# Nanobody Substitutions on a Sulfurovum Beta-Lactamase

The target is a beta-lactamase from an unclassified Sulfurovum, possibly a single domain of it, and the binder is a nanobody. Both chains are numbered sequentially.

Target: MATLQEAIDAFNNNELELSFKLFHELKSTNDADVLFYIGLHYKEGYGTAVDMDNALYYWKKANNKGSLDAKYRLLEITQTTSQCCKN

Starting nanobody: QVQLQESGGGLVQAGGSLRLSCAASGTIPYYNYMGWYRQAPGKQREWVAGISESGLGVYADFVKGRFTISRDNAKNTVFLQMNSLKPEDTAVYYCNRSVGFFGPSQEPWGKGTQVTVSS

Computed backbone of the complex, before any changes:
């Protein structure tokens, strides 16, 4: 099983497909940082296609586990979505 | 790789002001937040303030309105205006880029800039 540091090292080395795989291996830990990074990968398309539904899902989980960074990411998305909302 | 160069530190009297600057050179994708940290001797490095790519600033509670973070995205530069300085603000100040407001920050860190506040 990957470590959190190994997943972060892959991300920092721009090995985004590896990073995505390693963070997903760690998701069963329910670590707030792991969940935040998974949301980030889905939001930005790092090592995967952009997927806003999964980004929100994982950032909501991360926020519930105490990720302040997920909280701020969700707030920014929510305000932008509300402002440009449904046609 | 990002190289970080902090400047603007010095010796000031309590109540004084300093403006710190940090130039980031090179590229590291995905680290779009910038922040200031400080480390006093014998203590752990602590977060002081962060600023989002769009310019939203967030501050540690101990700042209490005394510091203002700002950035110039065109020059990859972040600033910390420090007013009403106290002796407990004495530390080496570091800037860094990060994935979010509270981390994680990229490695390696810069050398920092010394701020010394005398009574």

Everything below, structures and outcomes alike, was computed from a model's judgement of the interface; none of it was measured.

## Y31R with S52G

The starting nanobody was the first parent. Its Tyr31, in CDR1, packed against the target's Asn12 and hydrogen-bonded to it. Ser52, in CDR2, made only marginal contact with the target's Glu76. Y31R exchanged an aromatic ring for a long, positively charged chain, and S52G removed a small polar side chain.

If the parent underwent both substitutions, its complex with the target was predicted to form about as readily. The parent stayed as it was. Arg31 held no lasting contact, and Gly52 still only grazed Glu76. The binder's Glu53 and Ser54 gained backbone hydrogen bonds to Glu76, which may have offset the loss at position 31, although Glu53 also came near the target's Glu44, a like charge.

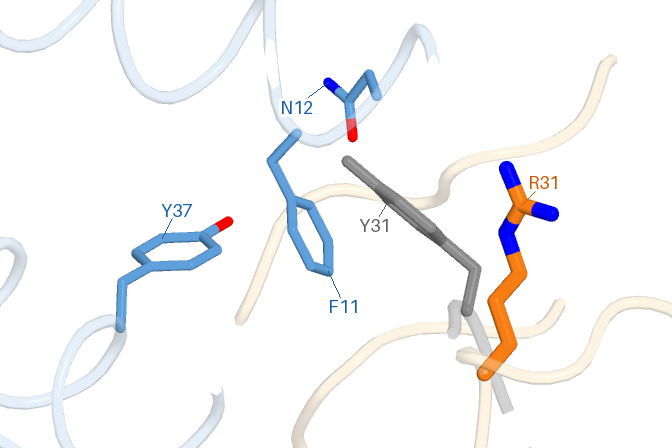
Close-up of Y31R with the target's Phe11, Asn12 and Tyr37; the old side chain is gray, the new one orange and the target's residues blue. In every panel, a dashed line is a polar contact in that particular model; some don't hold up in repeat predictions, and the text doesn't count them.

## S52A with P104E

Ser52 again sat at the edge of the target's Glu76. Pro104, in CDR3, packed on the target's Tyr37. S52A removed a hydroxyl, while P104E replaced a compact, nonpolar residue with a negatively charged one.

With S52A and P104E swapped in, the binder was predicted to bind much like the parent, which was kept. Ala52 lay at the margin of the target's Asp33, and Glu104 had no steady partner. The whole nanobody had settled into a different pose, so the contacts cannot be compared one for one and do not explain the level result.

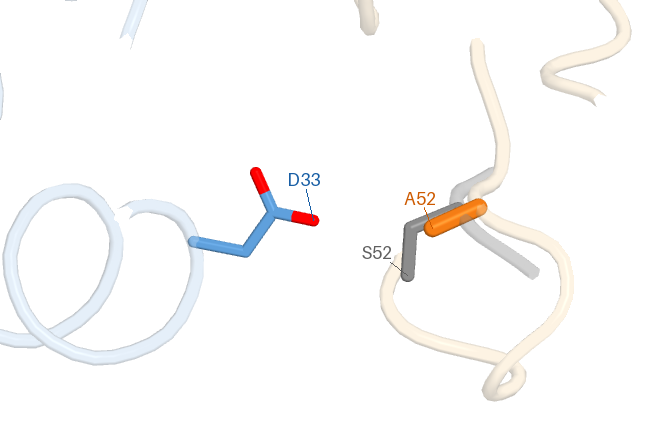
Close-up of S52A near the target's Asp33, with the old binder laid onto the new pose.

## Y31N with Y33H

Both residues belong to CDR1. Tyr31 packed on and hydrogen-bonded to the target's Asn12; Tyr33 packed on Arg73 and hydrogen-bonded to Glu76. Y31N put a small polar side chain in place of a ring, and Y33H put in a smaller, more polar ring.

Y31N and Y33H on the binder: predicted binding down versus the parent, which was retained. The model gave no placement reliable enough to read contacts from. Both new side chains are smaller than tyrosine, so lost contact surface is a reasonable inference, but the pair does not show which change mattered more.

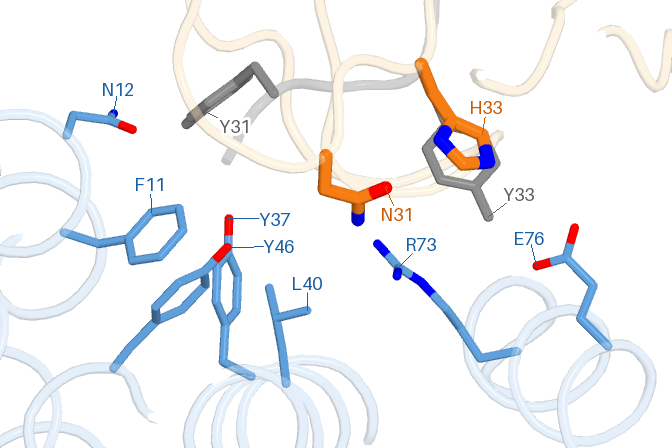
Close-up of Y31N and Y33H with the target's Phe11, Asn12, Tyr37, Leu40, Tyr46, Arg73 and Glu76, the variant laid onto the parent's pose.

## I28D with Y30R

Ile28, in CDR1, had no steady contact with the target. Tyr30, two residues along, packed on the target's Phe11, Asn14, Leu16 and Tyr46 and hydrogen-bonded to Asn14. I28D introduced a negative charge; Y30R replaced the ring with a long, positively charged chain.

If the parent underwent I28D and Y30R, its complex with the target was expected to form more readily. This variant became the parent, carrying both substitutions forward. Arg30 kept its packing on Phe11, Asn14 and Tyr46 and its hydrogen bond to Asn14, gave up Leu16, and added side-chain hydrogen bonds to the backbone of Phe11 and Asn12. Those added bonds probably helped. Asp28 still touched nothing steadily, though its share in the gain was not isolated.

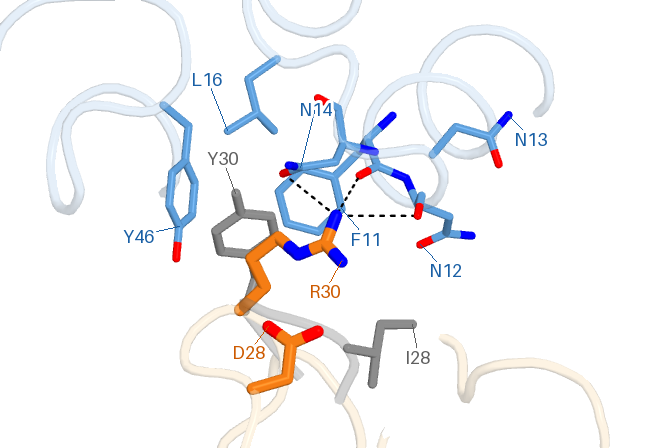
Close-up of I28D and Y30R with the target's Phe11, Asn12, Asn13, Asn14, Leu16 and Tyr46.

## R30Q with F102Y

Arg30 now made the hydrogen bonds and packing just described. Phe102, in CDR3, packed on the target's Leu68, Asp69 and Tyr72, and its backbone hydrogen-bonded to Asp69. R30Q kept a polar side chain but shortened it and removed its charge; F102Y added a hydroxyl to the ring.

Swapping in R30Q and F102Y left a far weaker binder, by prediction, and the parent stood. The modelled pose was too uncertain to supply contacts. Glutamine's shorter reach may have cost some of the arginine's bonds, but F102Y could equally have contributed.

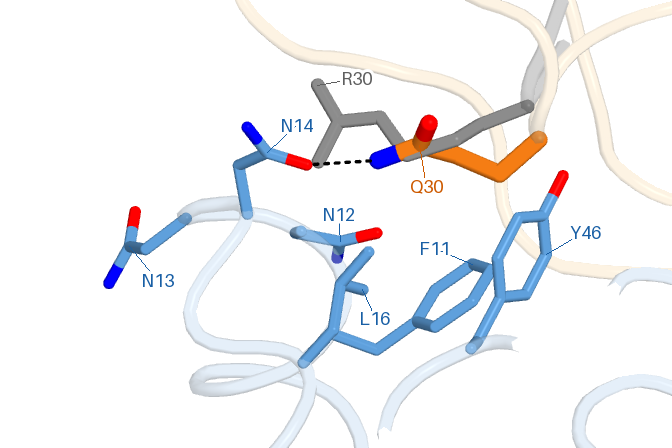
Close-up of R30Q with the target's Phe11, Asn12, Asn13, Asn14, Leu16 and Tyr46.

## Y31W with Y33D

In the current parent, Tyr31 packed on the target's Phe11 and hydrogen-bonded to Asn12, while Tyr33 packed on Arg73 and hydrogen-bonded to Glu76. Y31W brought a larger aromatic side chain, and Y33D a short, negatively charged one.

Y31W and Y33D on the binder: predicted binding far down versus the parent, which did not change. No dependable contacts could be assigned. Aspartate at position 33 would bring a negative charge towards Glu76, also negative, and that repulsion is a plausible cause; the effect of tryptophan remains unseparated.

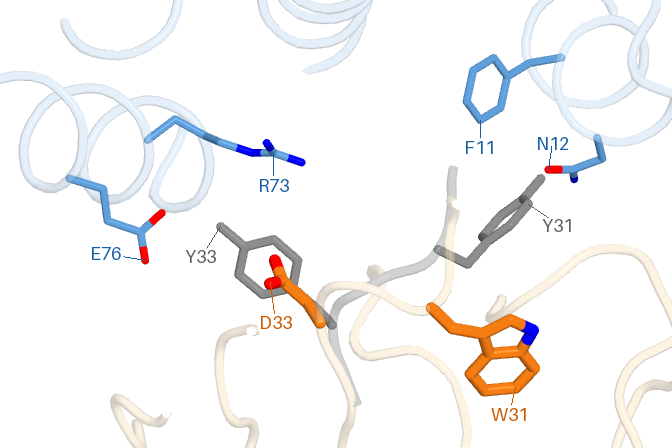
Close-up of Y31W and Y33D with the target's Phe11, Asn12, Arg73 and Glu76, the variant laid onto the parent's pose.

## P29V with F102Y

Pro29, in CDR1, only brushed the target's Tyr46. Phe102 packed on Leu68, Asp69 and Tyr72, with its backbone bonded to Asp69. P29V exchanged a rigid residue for a branched, more flexible one, and F102Y again added a ring hydroxyl.

If the parent underwent P29V and F102Y, its complex with the target was predicted to form far less readily, so neither was adopted. The model did not settle on a trustworthy arrangement. The hydroxyl may sit poorly beside nonpolar Leu68, though P29V cannot be ruled out as a cause.

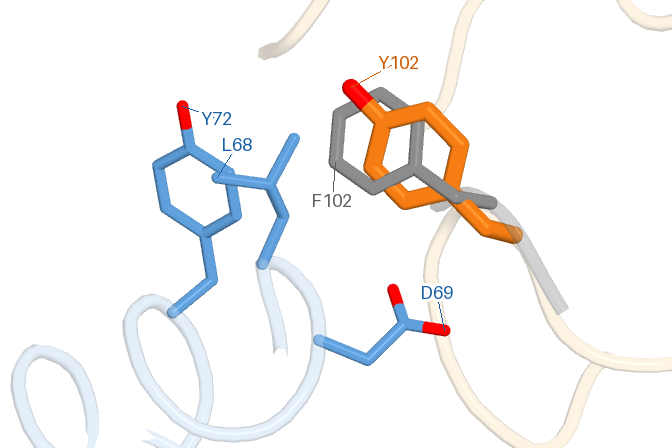
Close-up of F102Y with the target's Leu68, Asp69 and Tyr72.

## Y33H with F101I

Tyr33 packed on the target's Arg73 and hydrogen-bonded to Glu76. Phe101, in CDR3, packed on Tyr72, and its backbone hydrogen-bonded to Asp69. Y33H supplied a smaller, polar ring; F101I kept a nonpolar side chain but lost the ring.

With Y33H and F101I in place, the binder was predicted to be far weaker, and the parent was retained. Its contacts could not be read with confidence. Both substitutions reduced aromatic surface, a likely but unproven reason, and their effects remained entangled.

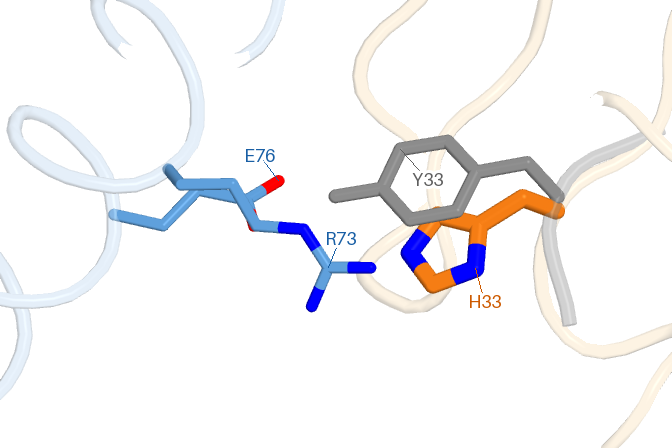
Close-up of Y33H with the target's Arg73 and Glu76, the variant laid onto the parent's pose.

## Y31F with Q106N

Tyr31 packed on the target's Phe11 and hydrogen-bonded to Asn12. Gln106, in CDR3, had no steady contact. Y31F kept the ring but removed its hydroxyl, and Q106N shortened a polar side chain.

Y31F and Q106N on the binder: predicted binding up versus the parent. Both were carried forward in a new parent. Phe31 packed on Phe11 and Asn12 without the former hydrogen bond, while Asn106 made slight contact with Asn12. A less polar ring may suit Phe11 better, but the pair leaves the credit undivided.

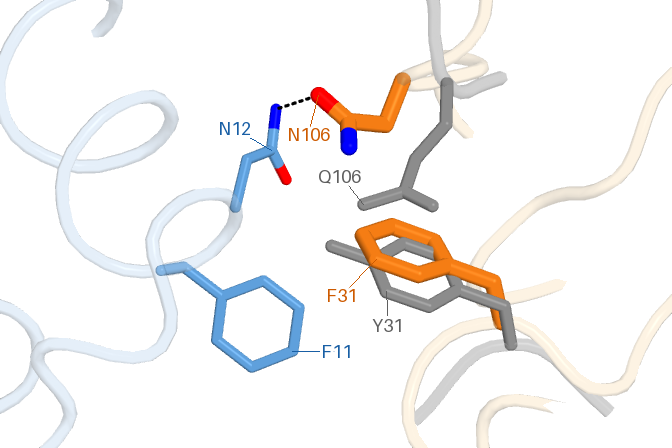
Close-up of Y31F and Q106N with the target's Phe11 and Asn12.

## F101Y with F102D

Phe101 packed on the target's Tyr72, and Phe102 on Leu68, Asp69 and Tyr72; the backbone of each hydrogen-bonded to Asp69. F101Y added a hydroxyl, and F102D replaced a ring with a short, negatively charged side chain.

If the parent underwent F101Y and F102D, its complex was expected to form far less readily, and the parent remained in place. No firm contacts emerged. Asp102 would set a negative charge near Asp69, which carries the same charge, a probable source of trouble even though F101Y was also present.

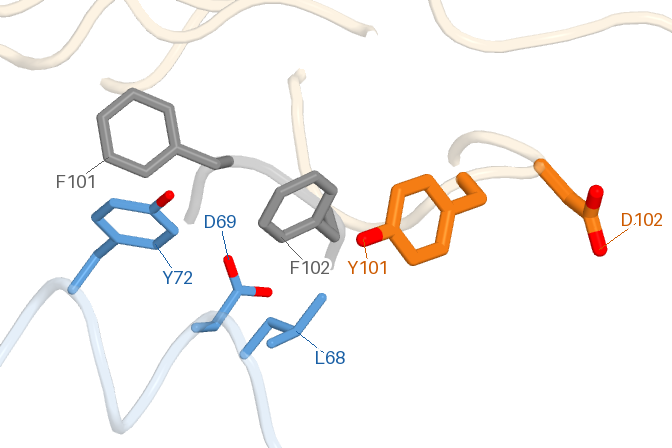
Close-up of F101Y and F102D with the target's Leu68, Asp69 and Tyr72, the variant laid onto the parent's pose.

## V99R with F102V

Val99, in CDR3, packed on the target's Phe11, Phe36, Tyr37 and Leu40, and its backbone hydrogen-bonded to Arg73. Phe102 held its usual place against Leu68, Asp69 and Tyr72. V99R introduced a long, charged chain, and F102V a small nonpolar one.

Swapping in V99R and F102V produced a far weaker binder in the prediction, and the parent was kept. Val102 touched the same residues as before, and Phe101 gained packing on Glu76. Arg99 hydrogen-bonded to Tyr37 but lost Phe11 and Leu40. A charge among these nonpolar side chains is a likely handicap, although valine's smaller surface at 102 may also have counted.

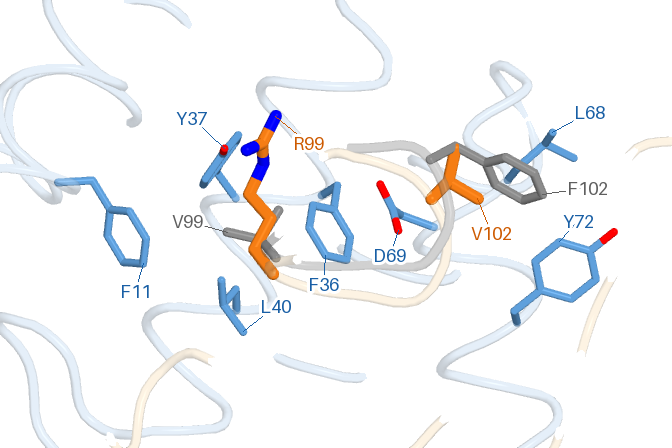
Close-up of V99R and F102V with the target's Phe11, Phe36, Tyr37, Leu40, Leu68, Asp69 and Tyr72.

## R30H with V99I

Arg30 packed on the target's Phe11, Asn14 and Tyr46, and its side chain hydrogen-bonded to the backbone of Phe11 and Asn12. Val99 lay against Phe11, Phe36, Tyr37 and Leu40. R30H substituted a shorter, ring-bearing side chain; V99I added a little nonpolar bulk.

R30H and V99I on the binder: predicted binding far down versus the parent, which stayed unaltered. His30 packed on Phe11, Leu16 and Tyr46 and hydrogen-bonded to Asn14, but lost both backbone partners, a plausible reason for the drop. Ile99 reproduced valine's contacts. Elsewhere, Ser54 gained a hydrogen bond to Glu76, and Phe31 lost its packing on Phe11.

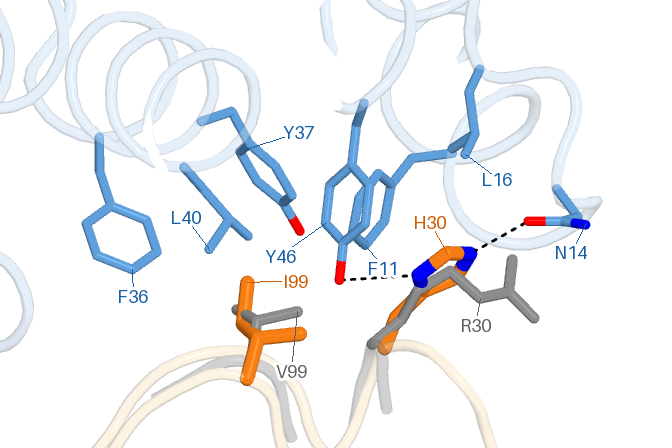
Close-up of R30H and V99I with the target's Phe11, Asn14, Leu16, Phe36, Tyr37, Leu40 and Tyr46.

## F101Y with F102Y

The neighboring phenylalanines still packed on the target's Tyr72, with Phe102 also covering Leu68 and Asp69, and both backbones bonded to Asp69. Each substitution kept the ring and added a hydroxyl.

If the parent underwent F101Y and F102Y, its complex with the target was predicted to form far less readily; the phenylalanines were retained. The model offered no reliable contacts. Since the rings were preserved, the added polarity is the natural suspect, at one position or both.

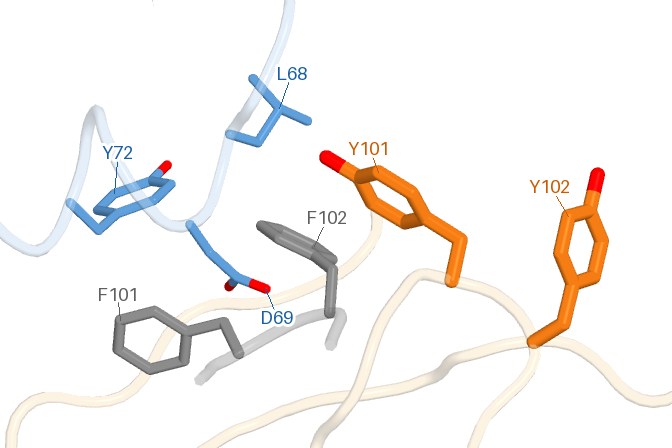
Close-up of F101Y and F102Y with the target's Leu68, Asp69 and Tyr72, the variant laid onto the parent's pose.

## F102L with P104R

Phe102 packed on the target's Leu68, Asp69 and Tyr72, while Pro104 now packed on Ile8. F102L kept a nonpolar side chain without the ring, and P104R brought in a long, positive one.

With F102L and P104R swapped in, the binder was predicted to be far weaker, leaving the parent unchanged. Leu102 kept its packing on Leu68 and its backbone hydrogen bond to Asp69, but lost its packing on Asp69 and Tyr72. Arg104 found no steady partner. The missing aromatic surface at 102 probably hurt, with the loss at 104 a possible contributor.

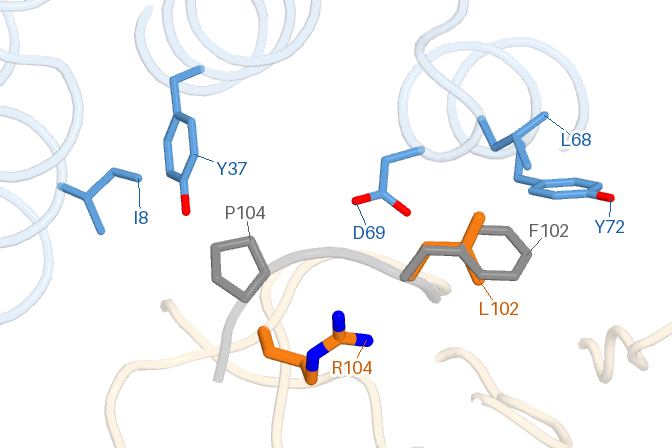
Close-up of F102L and P104R with the target's Ile8, Tyr37, Leu68, Asp69 and Tyr72.

## R30S with G103Q

Arg30 still bonded to the backbone of the target's Phe11 and Asn12. Gly103, in CDR3, made a backbone hydrogen bond to Asp69. R30S left a very short polar side chain, and G103Q added a long polar one where there had been none.

R30S and G103Q on the binder: predicted binding far down versus the parent, which was kept. The pose was too doubtful for contacts to be assigned. Serine is too short to replace arginine's reach, a likely cost, but the contribution of Gln103 is unknown.

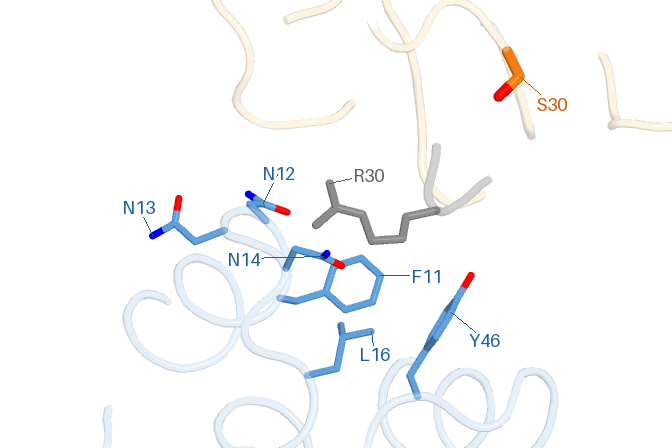
Close-up of R30S with the target's Phe11, Asn12, Asn13, Asn14, Leu16 and Tyr46, the variant laid onto the parent's pose.

## S98L with G103V

Ser98, in CDR3, had no steady contact, and Gly103 had its backbone hydrogen bond to the target's Asp69. S98L introduced a larger nonpolar side chain, and G103V a compact one.

If the parent underwent S98L and G103V, its complex with the target was predicted to form more readily. Both substitutions entered the new parent. Val103 lost the backbone bond but packed on Phe36, Tyr37 and Asp69; Leu98 still touched nothing steadily. Ser54 gained a hydrogen bond to Glu76, while Val99 gave up Tyr37 and Leu40. New nonpolar contact with Phe36 and Tyr37 may explain the gain, though S98L was not tried apart.

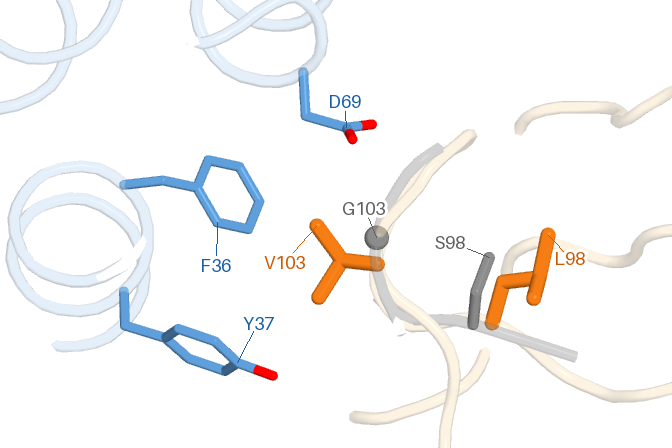
Close-up of S98L and G103V with the target's Phe36, Tyr37 and Asp69.

## Y33W with F101K

Tyr33 now packed on and hydrogen-bonded to the target's Arg73. Phe101 packed on Tyr72, with its backbone bonded to Asp69. Y33W enlarged the aromatic side chain and removed the hydroxyl; F101K replaced a ring with a flexible, positively charged chain.

Swapping in Y33W and F101K made for a far weaker binder, by prediction, and the parent stood. Contacts could not be assigned reliably. Lysine lacks the ring that packed on Tyr72, a likely loss, but the change at 33 may have added to it.

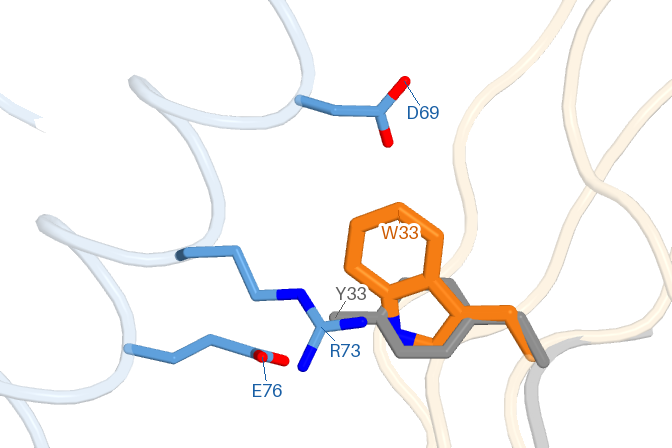
Close-up of Y33W with the target's Asp69, Arg73 and Glu76, the variant laid onto the parent's pose.

## The Final Design

The best design was the parent left by S98L with G103V. It carried I28D, Y30R, Y31F, S98L, G103V and Q106N, and was predicted to bind far better than the starting nanobody.

Final nanobody: QVQLQESGGGLVQAGGSLRLSCAASGTDPRFNYMGWYRQAPGKQREWVAGISESGLGVYADFVKGRFTISRDNAKNTVFLQMNSLKPEDTAVYYCNRLVGFFVPSNEPWGKGTQVTVSS

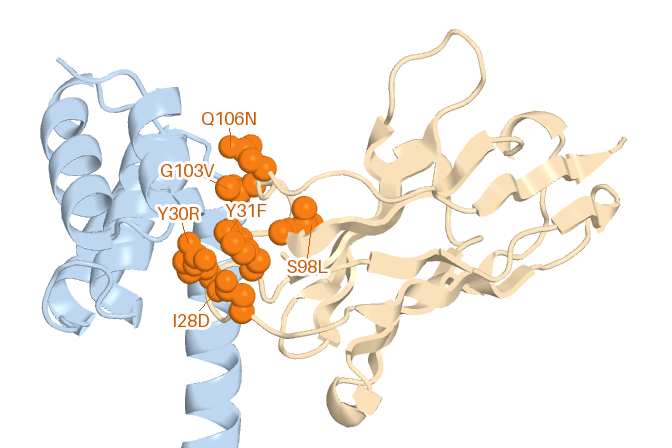
The whole final complex, with the target pale blue, the binder pale orange and the side chains that differ from the start shown as orange spheres.

## What This Target Wants from a Binder

The predictions favor a binder that covers the target's nonpolar and aromatic side chains while meeting the polar groups around them. In CDR1, position 30 favored arginine, long enough to bond to the backbone of Phe11 and Asn12; glutamine, histidine and serine all appeared in much weaker pairs. Position 31 favored phenylalanine against Phe11, although arginine there was tolerated in the starting design. Tyrosine at 33, beside Arg73 and Glu76, was never replaced without a predicted loss.

In CDR3, the predictions favor a compact nonpolar residue at 99, phenylalanine at both 101 and 102, and valine at 103. At 102, tyrosine, aspartate, valine and leucine all accompanied large losses, so neither nonpolar character nor a ring alone seemed sufficient. The features to avoid are a charge at 99, 101 or 102, a negative charge at 33, and a short side chain at 30.

These lessons keep their doubt, because every substitution was made alongside another. The contributions of Asp28, Leu98 and Asn106, which had little or no contact with the target, remain especially uncertain.